The target is a DUF1858 domain-containing protein from Bacillota: MDQIIIASNTSVYELVNKYPQILEIMVDLGFKDIVKPGILQTMGKVMTLEKGAKMKKIAWEEIVNKFEAKGFSIV

The starting binder is a nanobody, numbered sequentially along its chain: QVQLVESGGGLVQAGGSLRLSCAASGRTDSILDMGWFRQAPGKEREFVAVVNVVVGITDYAHSVKGRFTISRDNAKNTVYLQMNSLKPEDTAVYYCAVNLLYSTSSEFKYWGQGTQVTVSS

Predicted complex (target, then binder):
């Protein structure tokens, strides 16, 4: 099955605006604050999946697996 | 451009209920958040409720939590505010507002003209 390629260093703002379903994946992973009004437009511009994983102490492998299950390959 | 039209306001006795509607038209496919705000005479506009249209997660002002419910239809163009157990303190003009994908600002971009809610004691 073909997967959509996304870069691990792309801002969350860019990812969510291009692929809004990523917001759902992020909430499932525990990044609930991203849906608070205004957060995507502010913190989301400097946040990346890598930075978010470190901040929340989520294993990178867990993030990759969750995204792959939803049709996204992280490079 | 998004246009917002609120309806459903009116006069109700304390303890009563009202249901507000907000119909969005125009470029609605990029709406990220839809919400309700209110402004009583002589006071600043305050947040009431919001729903994220992508994931459906809602949030509420503390003063209305448990009494008000925000919801939206499957078409994503209309949101509702079900207001139960109304108090005189809920008297205000209620505004619908939206924020969009690709917005560069944390502020809601488009606003309706408002609908009056008056709660008599």
């Amino acid at each position: 099955m073909d997967q959509i390629i996304i870069a691990s260093n792309t801002s969350v703002y860019e990812l969510v605006n291009k692929y809004p379903q990523i917001l759902e994946i992020m909430v499932d992973l525990g990044f609930k604050d991203i849906v608070k009004p205004g957060i995507l437009q502010t913190m989301g511009k400097v946040m990346t999946l890598e930075k978010g994983a470190k901040m929340k102490k989520i294993a990178w492998e867990e993030i990759v697996n969750k995204f792959e299950a939803k049709g996204f390959s992280i490079v | 451009q998004v246009q917002l039209v609120e309806s459903g306001g009116g006069l109700v006795q304390a303890g009563g209920s009202l249901r507000l509607s907000c119909a969005a038209s125009g470029r609605t496919d990029s709406i990220l958040d839809m919400g309700w705000f209110r402004q009583a005479p002589g006071k600043e506009r305050e947040f009431v409720a919001v729903v994220n249209v992508v994931v459906g997660i809602t949030d509420y002002a503390h003063s209305v939590k448990g009494r008000f419910t925000i919801s939206r239809d499957n078409a994503k163009n209309t949101v509702y505010l079900q207001m139960n157990s109304l108090k005189p303190e809920d008297t205000a003009v209620y505004y619908c507002a939206v924020n969009l994908l690709y917005s560069t600002s944390s502020e809601f971009k488009y606003w309706g003209q408002g609908t009056q809610v008056t709660v008599s004691s």

All structures and effects described here are computed, not measured, and rest on how a prediction rates the modelled interface.

The first design changes the binder's valine 54 to leucine and asparagine 99 to serine. Val54, in CDR2, rests against target Pro20 and Leu23, while Asn99, in CDR3, grazes target Gln41. Predicted binding is far weaker. No reliable bound arrangement emerges, and this design alone cannot show which substitution is responsible.

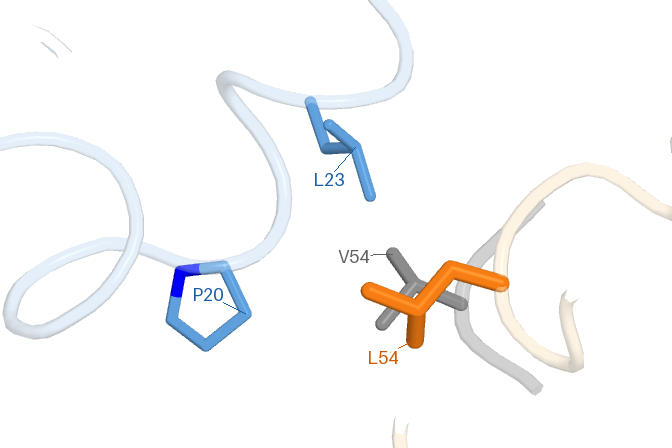
Valine 54 to leucine beside target Pro20 and Leu23, with the old side chain gray, the new one orange and target residues blue. In every panel, a dashed line is a polar contact in that particular model; the discussion ignores those that don't recur across predictions.

Again from the starting sequence, asparagine 99 to leucine replaces the amide that brushes target Gln41. The calculation favors this design, which becomes the running best. Leu99 lightly touches target Gly38 as well as Gln41. A nonpolar side chain may suit this spot because it is cheaper to withdraw from water than an amide.

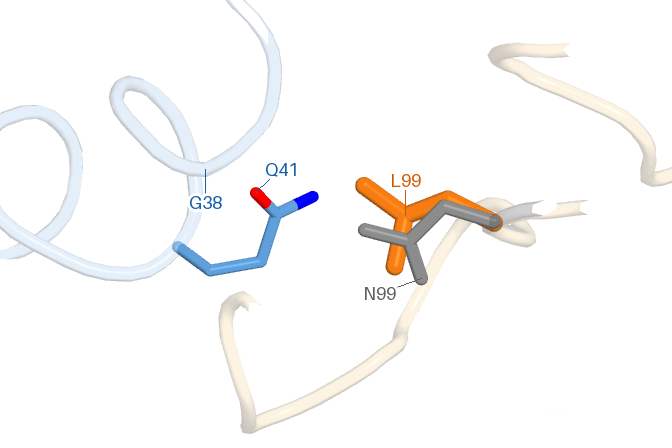
Asparagine 99 to leucine, with target Gly38 and Gln41.

Valine 54 to isoleucine adds one carbon to the side chain lying on target Pro20 and Leu23. The substitution is predicted to improve binding and joins Leu99 in the running best. Ile54 keeps the same partners, probably filling the nonpolar patch more fully while preserving valine's branch at the beta carbon, next to the backbone.

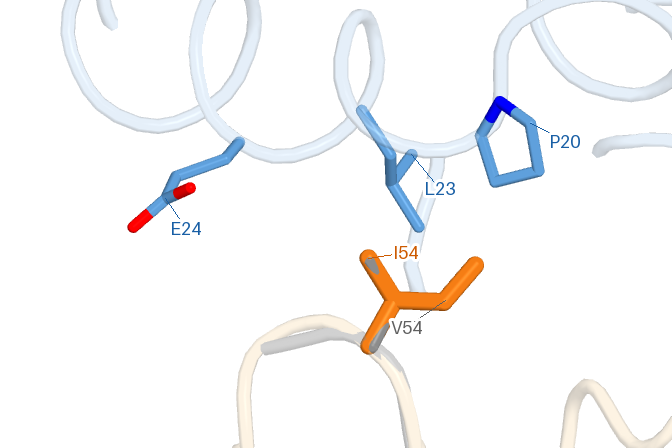
Valine 54 to isoleucine, with target Pro20, Leu23 and Glu24.

The next design combines aspartate 33 to phenylalanine in CDR1 with phenylalanine 108 to methionine in CDR3. Asp33 skims target Val35 and Pro37, and Phe108 lies against that same proline. The pair ranks far lower, and the complex cannot be modelled with confidence. A ring at position 33 might crowd the target loop, or the ring at 108 might be missed.

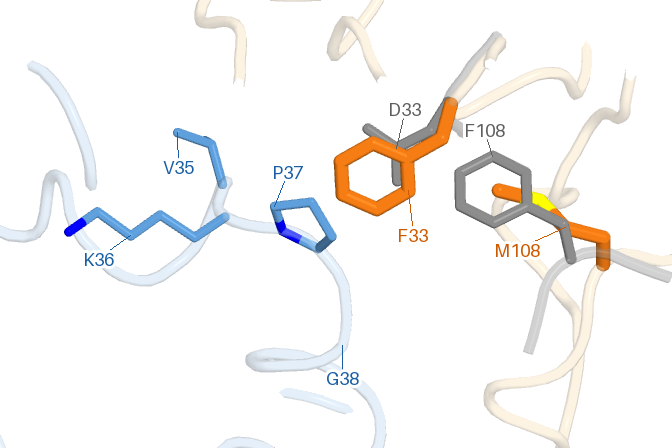
Aspartate 33 to phenylalanine and phenylalanine 108 to methionine, with target Val35 through Gly38.

Threonine 104 to tryptophan alters a CDR3 residue whose backbone forms a hydrogen bond with target Lys45. The calculation strongly disfavors it and finds no dependable placement for the binder. Although the bond belongs to the main chain, a bulky indole may prevent the loop from approaching closely enough to make it.

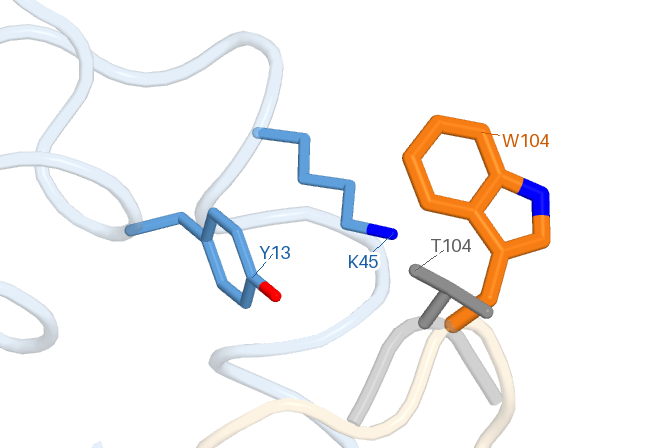
Threonine 104 to tryptophan, with target Tyr13 and Lys45.

In CDR2, asparagine 52 to leucine exchanges an amide that sits against target Val35 for a hydrocarbon of similar size. Predicted binding is much weaker, with no trustworthy model of the complex. The contact with valine does not explain this; perhaps the amide helps hold the binder's own loop in shape.

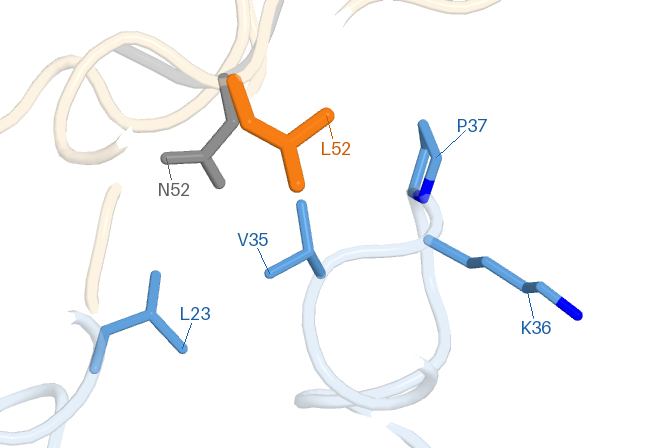
Asparagine 52 to leucine, laid onto the earlier design's pose, with target Leu23, Val35, Lys36 and Pro37.

Serine 105 to threonine adds a methyl group to a CDR3 residue in glancing contact with target Gln41. Predicted binding is essentially unchanged, and the running best keeps serine. Thr105 makes the same marginal contact, so the methyl apparently finds little to grip or collide with.

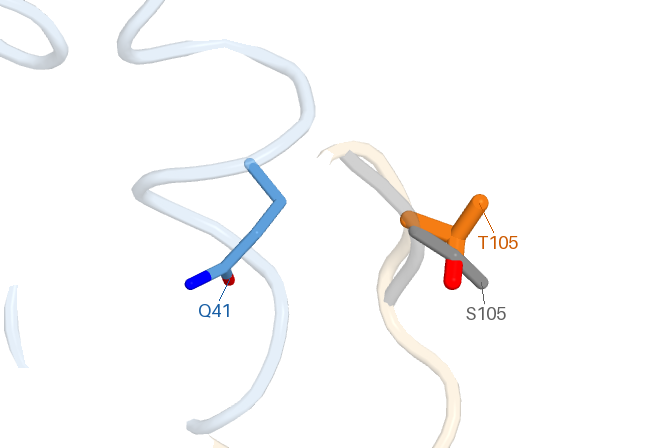
Serine 105 to threonine, with target Gln41.

Tyrosine 102 to glycine removes a CDR3 side chain that leans on target Asn17 and hydrogen-bonds to its backbone. The main chain of Tyr102 also bonds to target Tyr13 and Asn17. The design ranks about level with the running best and is not carried forward. Gly102 loses the side-chain contacts but retains the main-chain bonds, suggesting that these supply much of the position's value.

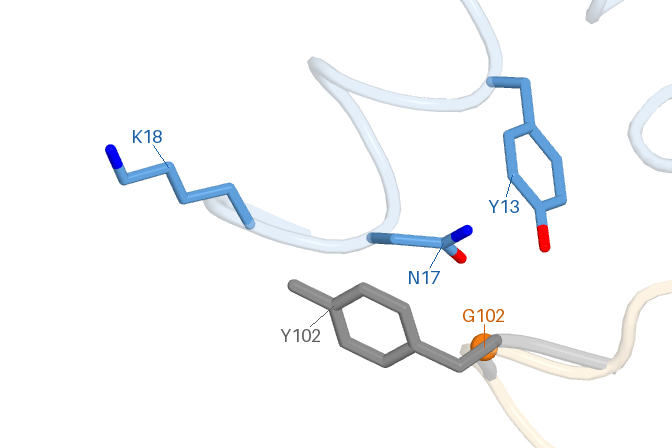
Tyrosine 102 to glycine, with target Tyr13, Asn17 and Lys18.

Phenylalanine 108 to methionine, now made alone, replaces the ring on target Pro37 with a flexible thioether. It is predicted to impair binding severely. Met108 holds no consistent contact with the target. Aromatic faces stack well against proline rings, and losing that pairing could also account for the earlier double substitution, leaving the effect of binder Phe33 unknown.

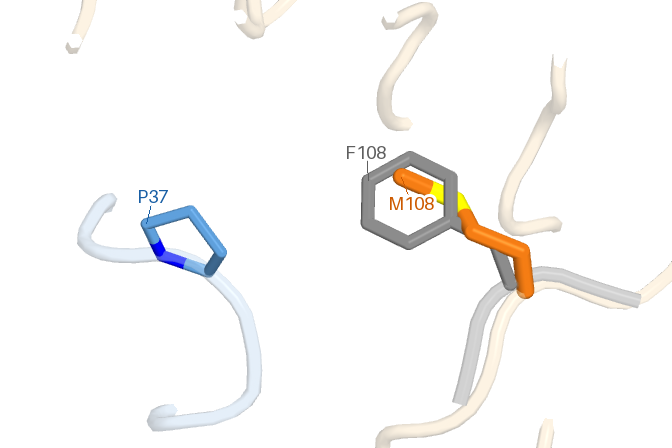
Phenylalanine 108 to methionine, with target Pro37.

Serine 103 to asparagine enlarges a CDR3 residue whose backbone bonds to target Tyr13. This design ranks lower. Asn103 loses that bond and only brushes target Tyr13 and Gln41. Binder Tyr102 also loses its hydrogen bonds to target Asn17, while binder Leu100 gains a backbone bond to target Gln41. The larger side chain seems to shift the loop, at a cost the new bond does not repay.

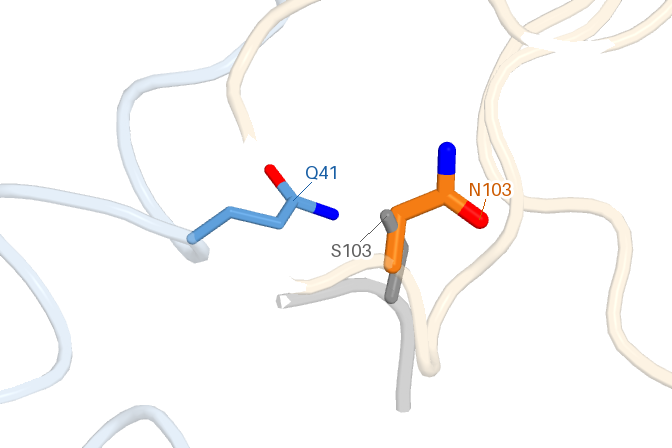
Serine 103 to asparagine, with target Gln41.

Isoleucine 54 to leucine moves a methyl branch in the side chain that meets target Pro20 and Leu23. The design is heavily disfavored by the calculation and has no well-defined binding mode. Since the two residues are isomers and valine also serves, beta branching probably matters more than volume. Leu54 may therefore be enough to explain the first design's result.

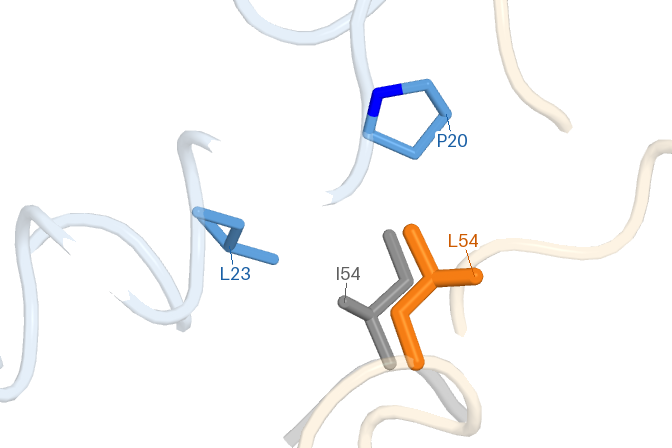
Isoleucine 54 to leucine, with target Pro20 and Leu23.

Leucine 99 to threonine puts a shorter, more polar residue where the binder lightly touches target Gly38 and Gln41. Predicted binding is weaker. Thr99 reaches only Gln41, although binder Val55 gains contact with target Val27. Threonine and asparagine both trail leucine here, consistent with a preference for a nonpolar group that extends toward the target loop.

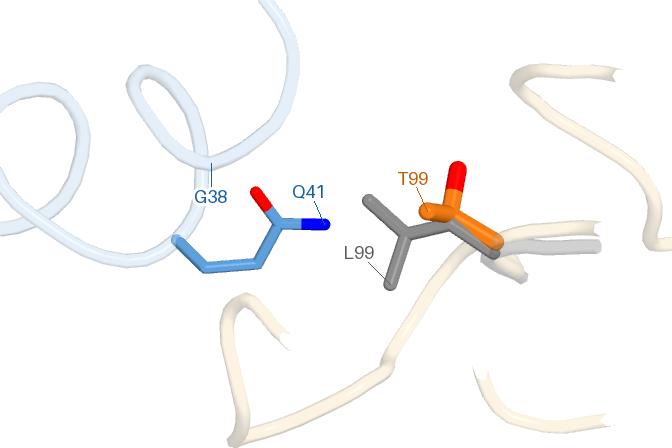
Leucine 99 to threonine, with target Gly38 and Gln41.

Another design pairs isoleucine 57 to asparagine in CDR2 with leucine 101 to alanine in CDR3. Ile57 covers target Val27 and Val35, and Leu101 covers target Pro20. It ranks far below the running best, and the binder's placement becomes uncertain. Both substitutions remove hydrocarbon from nonpolar contacts, a likely cause, but their shares cannot be separated.

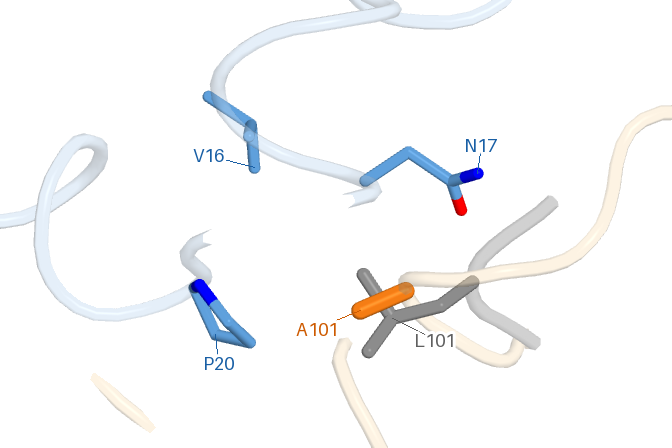
Leucine 101 to alanine, with target Val16, Asn17 and Pro20.

Tyrosine 102 to arginine comes together with serine 106 to proline, both in CDR3. Tyr102 bonds to target Tyr13 and Asn17, and Ser106 sits against target Gly38. The pair is predicted to improve binding, and both enter the running best. Arg102 reproduces tyrosine's contacts, while Pro106 spreads across target Gly38, Gln41 and Thr42. Proline may help through broader packing and a stiffer loop, though neither substitution is tested alone.

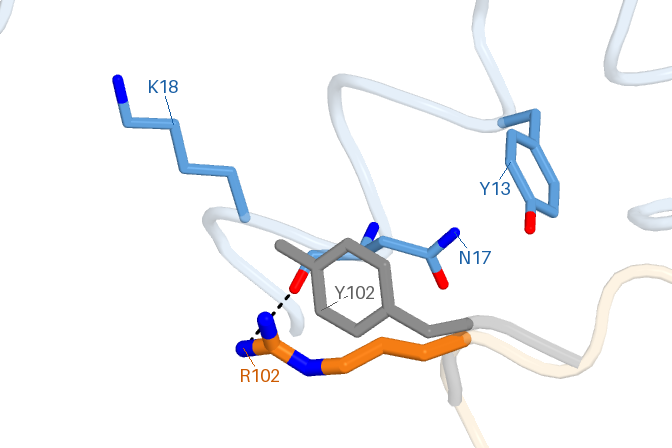
Tyrosine 102 to arginine, with target Tyr13, Asn17 and Lys18.

Proline 106 to phenylalanine places a large aromatic group where the compact ring meets target Gly38, Gln41 and Thr42. Predicted binding falls sharply, and no credible complex is obtained. Serine and proline both fit here, so the space is probably too shallow for phenylalanine.

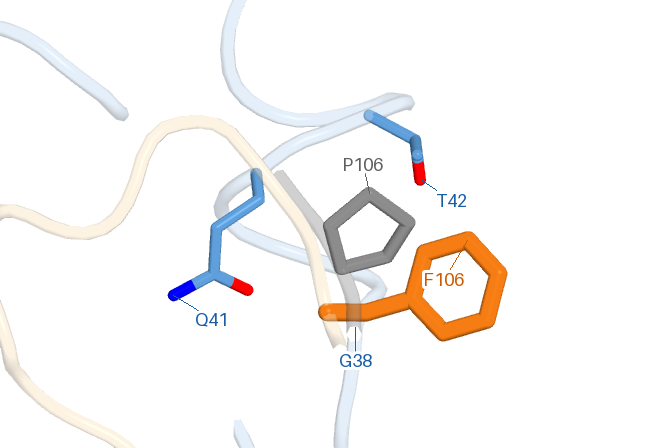
Proline 106 to phenylalanine, with target Gly38, Gln41 and Thr42.

Arginine 102 to leucine replaces a charged side chain that lies along target Asn17 and bonds to its backbone. The calculation disfavors the change. Leu102 keeps the packing and its main-chain bonds to target Tyr13 and Asn17, but loses the side-chain bond. Glycine gives up that bond without evident cost relative to tyrosine, so leucine's shape or the loss of arginine's charge may also matter.

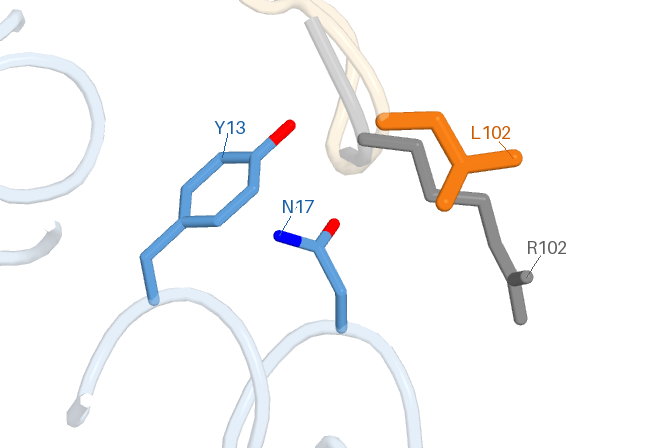
Arginine 102 to leucine, with target Tyr13 and Asn17.

The best design overall carries valine 54 to isoleucine, asparagine 99 to leucine, tyrosine 102 to arginine and serine 106 to proline. Its interface is modelled with confidence, and its predicted binding is far stronger than that of the start.

Its sequence is: QVQLVESGGGLVQAGGSLRLSCAASGRTDSILDMGWFRQAPGKEREFVAVVNVIVGITDYAHSVKGRFTISRDNAKNTVYLQMNSLKPEDTAVYYCAVLLLRSTSPEFKYWGQGTQVTVSS

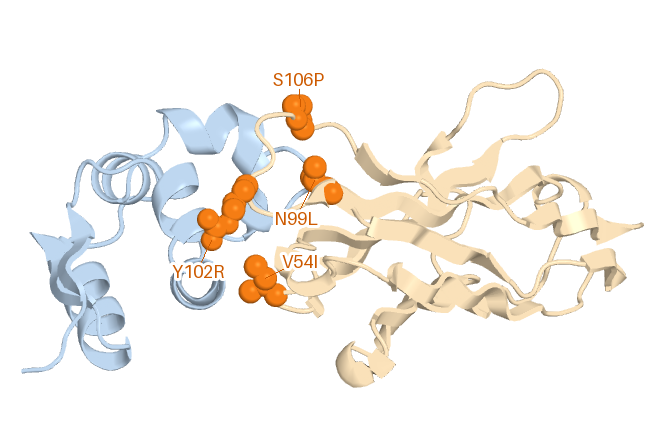
The whole final complex, with the target pale blue, the binder pale orange and the side chains that differ from the start as orange spheres.

Against this target, the predictions favor closely fitted nonpolar side chains around a run of backbone hydrogen bonds. Binder Ile54, Val55, Ile57 and Leu101 cover the helical surface that includes target Pro20, Leu23, Val27 and Val35, with a beta-branched residue, best isoleucine, preferred at 54. Target Pro37 is surrounded by binder Asp33, Val50, Leu99 and Phe108, where the calculation favors leucine over polar residues at 99 and the aromatic ring at 108.

Binder residues 102 to 104 present their backbone to target Tyr13, Asn17 and Lys45. Here the predictions favor keeping the small Ser103 and Thr104, and pairing arginine at 102 with a compact proline at 106, while 105 accepts serine or threonine. They argue against large aromatics at binder positions 104 and 106, leucine at 52, 54 or 102, asparagine at 103, methionine at 108, and stripping hydrocarbon from 57 and 101 together.